# Substitutions in a minibinder against a DUF2383 protein

The target is a DUF2383 domain-containing protein from a species of Fulvivirga.

Target sequence: MTMNEEVMDALHSILKQTNNATRDYHKAAEAVGSLSLKIFLEDQIVQRSEFMSTLARQIEDSGIRSIHEGKVHSTWMDMNTAISLGSEAAIIRECIRGEKAARDEYEKLLKCDLSETGDAKKLLTDQLIRGRQVINRLEVMQTIK

Starting binder: MESLDELVSRLASVLRSLRSSGRSFRELLRAGERFVEEAERQGFSERDIAYIRYVMFSAMLGV

A model of the two together, with the target as the first chain:
Amino acid sequence: MTMNEEVMDALHSILKQTNNATRDYHKAAEAVGSLSLKIFLEDQIVQRSEFMSTLARQIEDSGIRSIHEGKVHSTWMDMNTAISLGSEAAIIRECIRGEKAARDEYEKLLKCDLSETGDAKKLLTDQLIRGRQVINRLEVMQTIK
Amino acid sequence: MESLDELVSRLASVLRSLRSSGRSFRELLRAGERFVEEAERQGFSERDIAYIRYVMFSAMLGV
């Protein structure tokens, strides 16, 4: 696999994971009773939709036509199980687990040579920084609960 | 005026059809973006736009 194909596969994986995160943040926002937590989760829905648009434009530039049928690991969030436990703490733990999995994927991709992928390094770095901030805020919420 | 449910139903239908006929990622993205732009012109909220994008990408990715 060439470097560009490896990078594009990783971008597609991150896009799919981000879409799954959006789904799961939506479910979590519907399930929690705490107003401050609901507002935070709703803010993540909006942020992740913007991440998806940015990532999709990077994939668009590649010309990849059919990678979308490929197998992509997308099981890093299991929000249905967390909600069924009936605990906001379980929901926060699942968000942290999913965000850390996404962080690891961004960090792995940023170790690749991105010089021929236009603005990919900048946009991925910006998204990684935002993701780290989300993890920090979730961990603060976790210690309060 | 078209409701959020009507818009996302049309969006999903169009994108699934384009995907099944073998259209490229670029073509799917452009088609979906037109729906987002339409929703913005109609004055849908930021939260509704985010949901529209979620439906858009779900249809594009085949989930």

Every structure and binding outcome here is a computer prediction, not a measurement.

## V63→Q

The binder's last residue, V63, sits in a loop and grazes target K16 and N19. Is there any binding penalty from V63→Q?

None is predicted, and no bonus either. Glutamine hydrogen-bonds to target N19, but binder F25 and F57 lose contact with target H12 and L15 respectively, which may cancel the gain. The starting design remains the reference, the best so far.

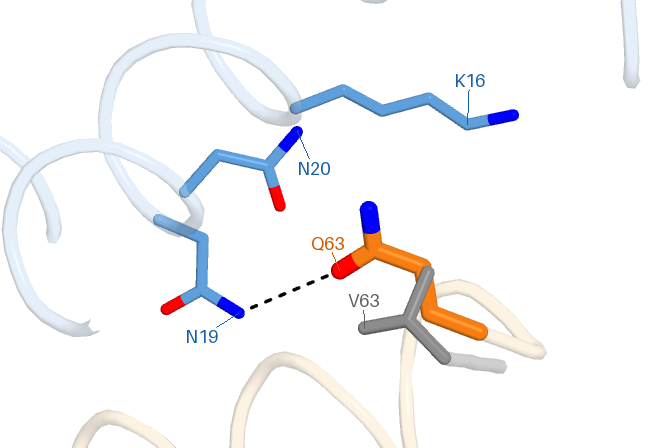
V63→Q, with the old side chain gray, the new one orange, and target K16, N19 and N20 blue. The close-ups each come from a single predicted structure, whose polar contacts are dashed; only those that persist from model to model count as bonds in the text.

## A50→L

In the binder's third helix, A50 rests against target I45 and V46. Would dropping A50→L mean missing a better binder?

No, predicted binding declines. Leucine reaches the same pair, but contacts elsewhere disappear, including the salt bridge from binder R26 to target E60. The extra bulk may nudge the helices apart.

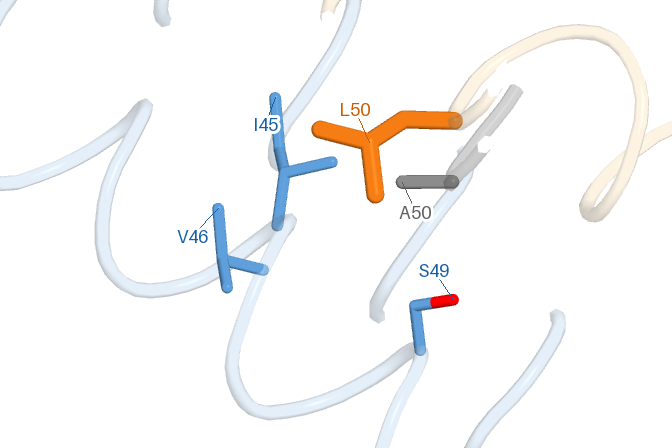
A50→L beside target I45, V46 and S49.

## F57→L

Further along that helix, binder F57 nestles among target L15, M52, S53 and A56. What does F57→L do to binding?

It severely impairs predicted binding. The binder cannot be placed reliably, so leucine's contacts are unknown. This largely nonpolar patch probably needs the broad ring to fill it.

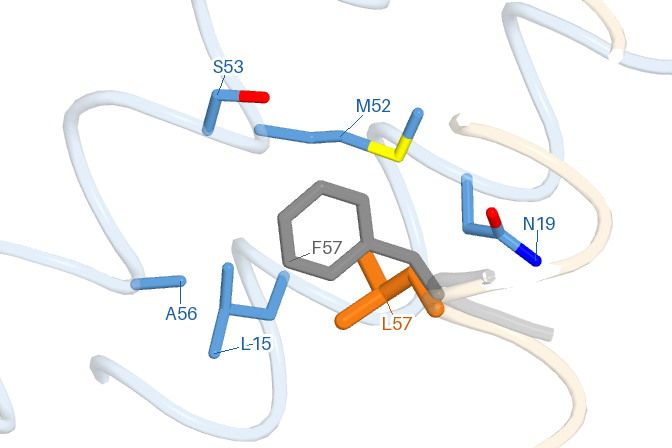
F57→L with target L15, N19, M52, S53 and A56.

## R30→Y

R30, in the binder's second helix, forms a salt bridge with target E60. Would you expect R30→Y to loosen the binder's hold?

Yes, the modelled hold loosens. Tyrosine lies against E60 and hydrogen-bonds to it, while binder F57 loses touch with target L15. A neutral partner may suit this acidic spot less well than a positive one.

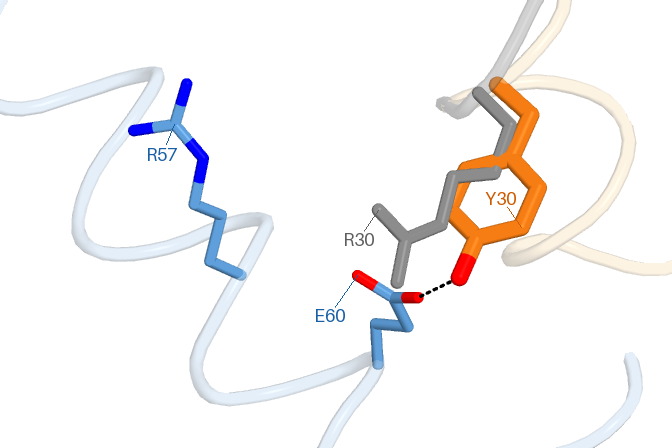
R30→Y near target R57 and E60.

## R47→K

From the binder's third helix, R47 hydrogen-bonds to target H26 and forms salt bridges with target E30 and E42. What does R47→K do to affinity?

It lowers predicted affinity. Of those partners, lysine keeps only E42. The charge is unchanged, so arginine's advantage likely lies in its longer reach and forked tip, which can engage several residues at once.

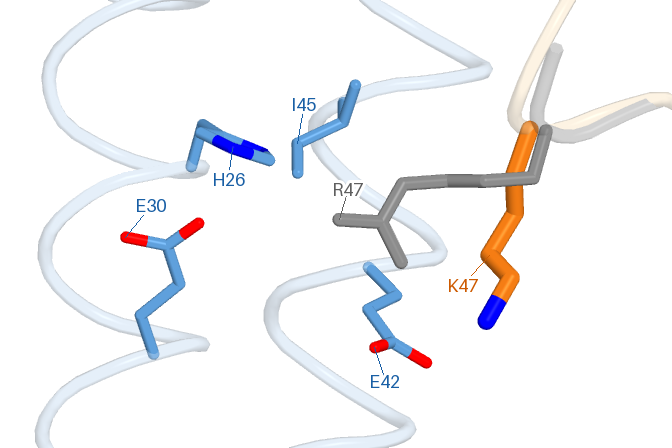
R47→K with target H26, E30, E42 and I45.

## A50→P

This round returns to binder A50 and its fit against target I45 and V46. Relative to the reference, is the A50→P variant a tighter or a looser binder?

Looser, by prediction. Proline leaves that pair and touches target S49. Lacking a backbone amide hydrogen, it may also distort the helix. With the leucine result, this suggests a site for something small and helix-friendly.

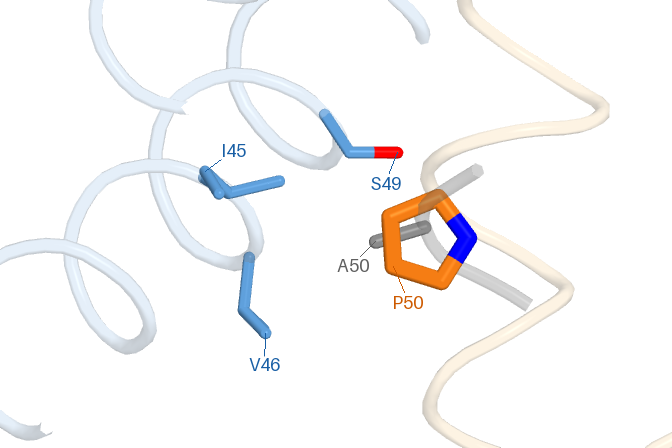
A50→P beside target I45, V46 and S49.

## L28→R

L28, in the binder's second helix, makes no lasting contact with the target. Does L28→R carry a binding penalty?

No, it brings a predicted bonus. Arginine forms a salt bridge with E69 in a target loop, and binder V63 settles against target K16. The long, positive side chain apparently recruits an acid that leucine cannot use. This variant becomes the reference.

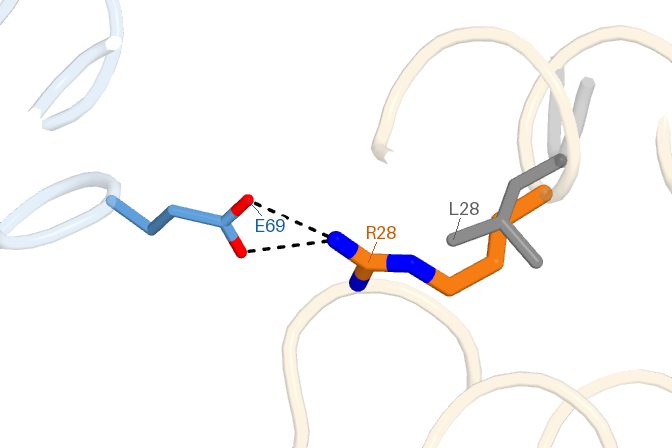
L28→R and target E69.

## F25→Y + R53→N

Binder F25, in the second helix, lies against target H12, L15, A56 and I59. Binder R53, in the third, touches target S49 and hydrogen-bonds to target S53. Would skipping F25→Y + R53→N mean missing a better binder?

No, predicted binding falls steeply. Tyrosine hydrogen-bonds to the backbone of target A56 and shifts from H12 and L15 toward target D61 and I64. Asparagine bonds to S49 instead of S53, and binder R26 and L29 lose target E60. The new hydroxyl may displace the second helix, though either substitution could contribute.

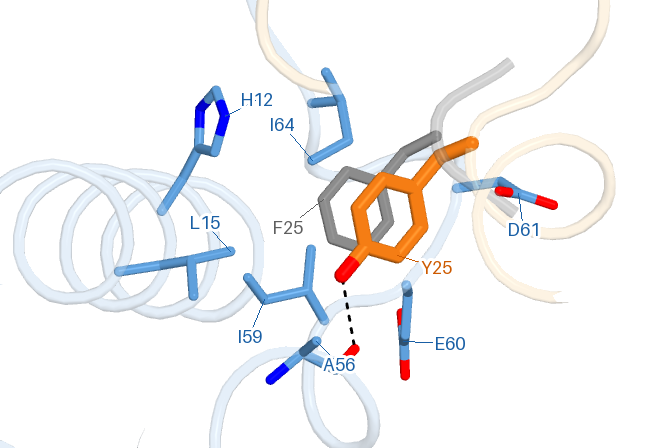
F25→Y among target H12, L15, A56, I59, D61 and I64.

## R28→G + E46→Y

Binder R28 pairs with target E69, while E46, in the binder's third helix, touches target V46 near the like-charged target E50. How does R28→G + E46→Y affect binding?

It greatly impairs computed binding. Glycine gives up the salt bridge, tyrosine only brushes V46, and binder V63 slips off target K16. Lost contacts and glycine's poor helix formation plausibly outweigh any relief of charge repulsion.

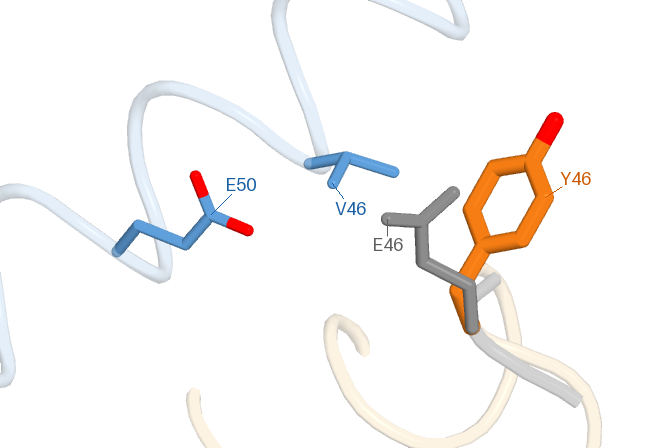
E46→Y near target V46 and E50.

## R19→Y + F25→Y

R19, in the binder's first helix, also pairs with target E69, and binder F25 covers target H12, L15, A56 and I59. Should R19→Y + F25→Y loosen the hold?

Yes, it is predicted to loosen. Binder Y19 finds no steady partner, while Y25 keeps its packing only with target I59 and again bonds to the backbone of A56. Both a missing charge pair and a poorly seated ring could be responsible.

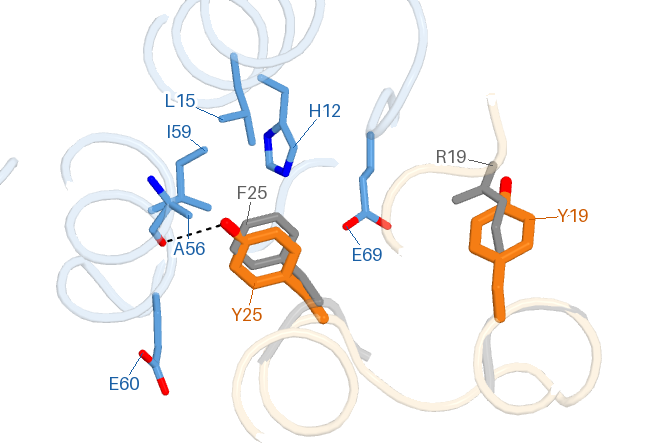
R19→Y + F25→Y with target H12, L15, A56, I59 and E69.

## F25→W + F57→L

Binder F25 and F57 both press on target L15 and A56, from neighboring helices. Does F25→W + F57→L bind more tightly or more loosely than the reference?

More loosely, in the prediction. Tryptophan trades target H12 for I64 and bonds to the backbone of A56, while leucine retains only target L15 and M52. Binder R26 and L29 lose target E60. Enlarging one side chain seemingly fails to make up fully for shrinking the other.

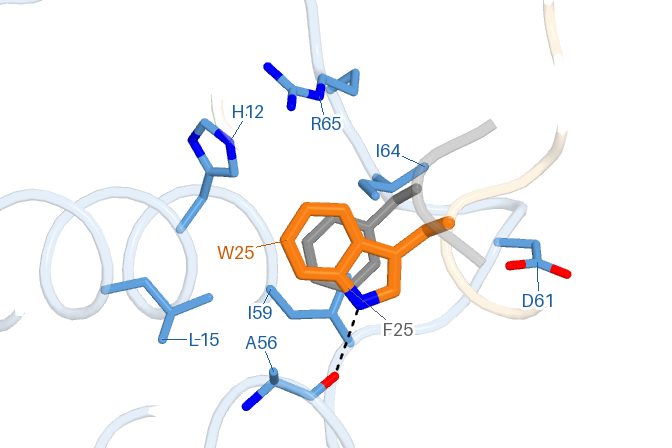
F25→W among target H12, L15, A56, I59 and I64.

## Y51→D + Y54→I

In the binder's third helix, Y51 skims target H26, and Y54 lies across target N19, T22 and R23. Any binding penalty from Y51→D + Y54→I?

None; predicted binding improves, and both substitutions join the reference. Aspartate still only skims H26, and isoleucine keeps T22 and R23 without N19. The contacts do not explain the gain, and neither substitution can be credited alone.

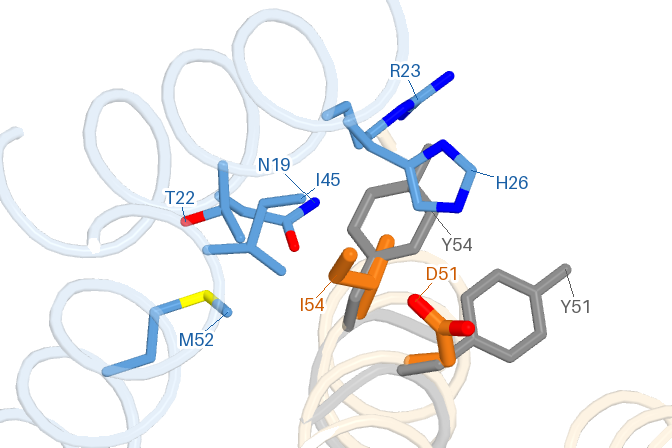
Y51→D + Y54→I with target N19, T22, R23 and H26.

## R53→K

In this reference, binder R53 touches target S49 but lacks its earlier hydrogen bond to target S53. Would leaving out R53→K mean missing a better binder?

Yes, it is predicted to bind better and is carried forward. Lysine keeps S49 and restores the bond to S53. Binder F57 gains target N19, although binder R30 loses its salt bridge to target E60. Lysine's length may suit these small polar neighbors better.

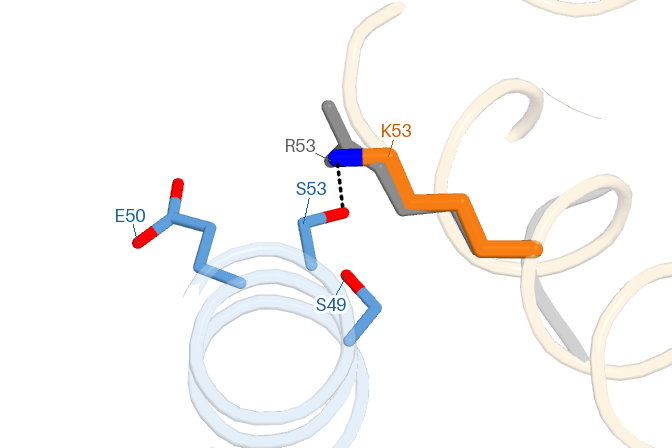
R53→K beside target S49, E50 and S53.

## M56→A

M56 belongs to the binder's third helix and has no consistent target partner. What happens to binding with M56→A?

Predicted binding drops sharply. Alanine makes no steady contact either, and binder F57 loses target N19. That seems too little to explain the drop, so methionine may be supporting the binder's own fold.

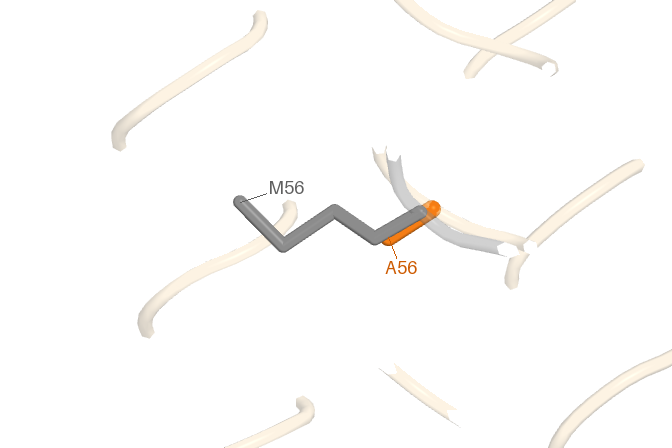
M56→A, with no target residue close enough to draw.

## E37→R

E37, in the binder's second helix, also lacks a lasting partner on the target. What does E37→R do to affinity?

Expected affinity stays about the same, so the reference stands. Arginine finds no partner, although binder R30 regains its salt bridge to target E60. Position 37 is probably too remote for its charge to matter much.

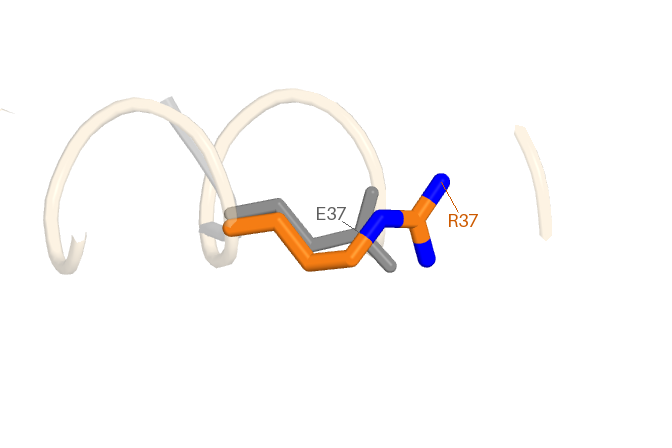
E37→R, with no target residue near enough to show.

## E46→K

Binder E46 still leans on target V46, close to the negative target E50. Is the E46→K variant tighter or looser than the reference?

Neither; predicted affinity roughly matches, and E46 stays. Lysine removes the repulsion but forms no salt bridge and scarcely reaches V46, so the effects may cancel.

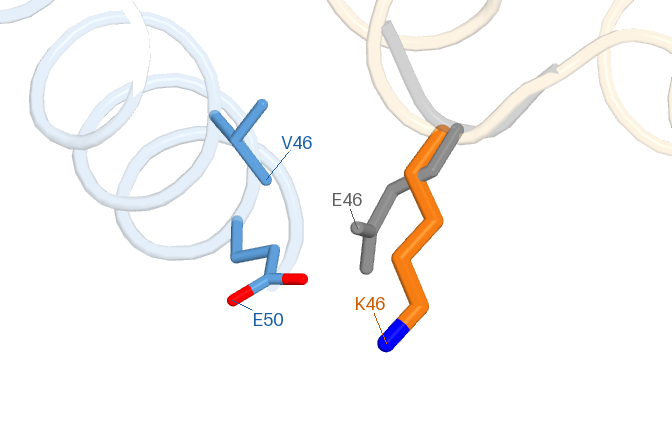
E46→K near target V46 and E50.

## L28→R + Y51→D + R53→K + Y54→I

The best design overall carries these four substitutions. It has a confidently modelled interface and is predicted to bind far better than the start.

Final binder: MESLDELVSRLASVLRSLRSSGRSFRERLRAGERFVEEAERQGFSERDIADIKIVMFSAMLGV

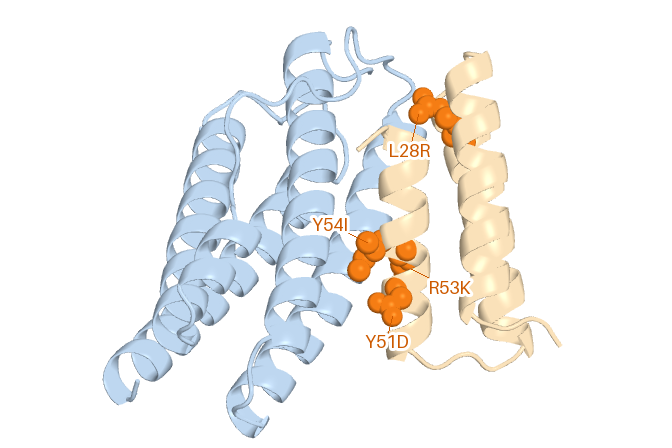
The final complex, with the target pale blue, the binder pale orange and the changed side chains as orange spheres.

The predictions favor phenylalanine at binder positions 25 and 57, covering the nonpolar patch around target L15 and A56, flanked by binder L29 and L61. They also favor a small alanine at binder position 50, against target I45 and V46.

Around that core, they favor arginines facing acids: binder R19 and R28 at target E69, binder R26 at target E60, and binder R47 at target E42. In the binder's third helix, lysine at 53 suits the target's serines, and D51 with I54 is preferred as a pair to the original tyrosines.

They argue against bulk or proline at binder position 50, leucine at 57, lysine at 47 and tyrosine at 30. Tyrosine and tryptophan at 25 look unpromising, though they appear only alongside other substitutions. Finally, they favor keeping binder M56, even though it makes no lasting contact with the target.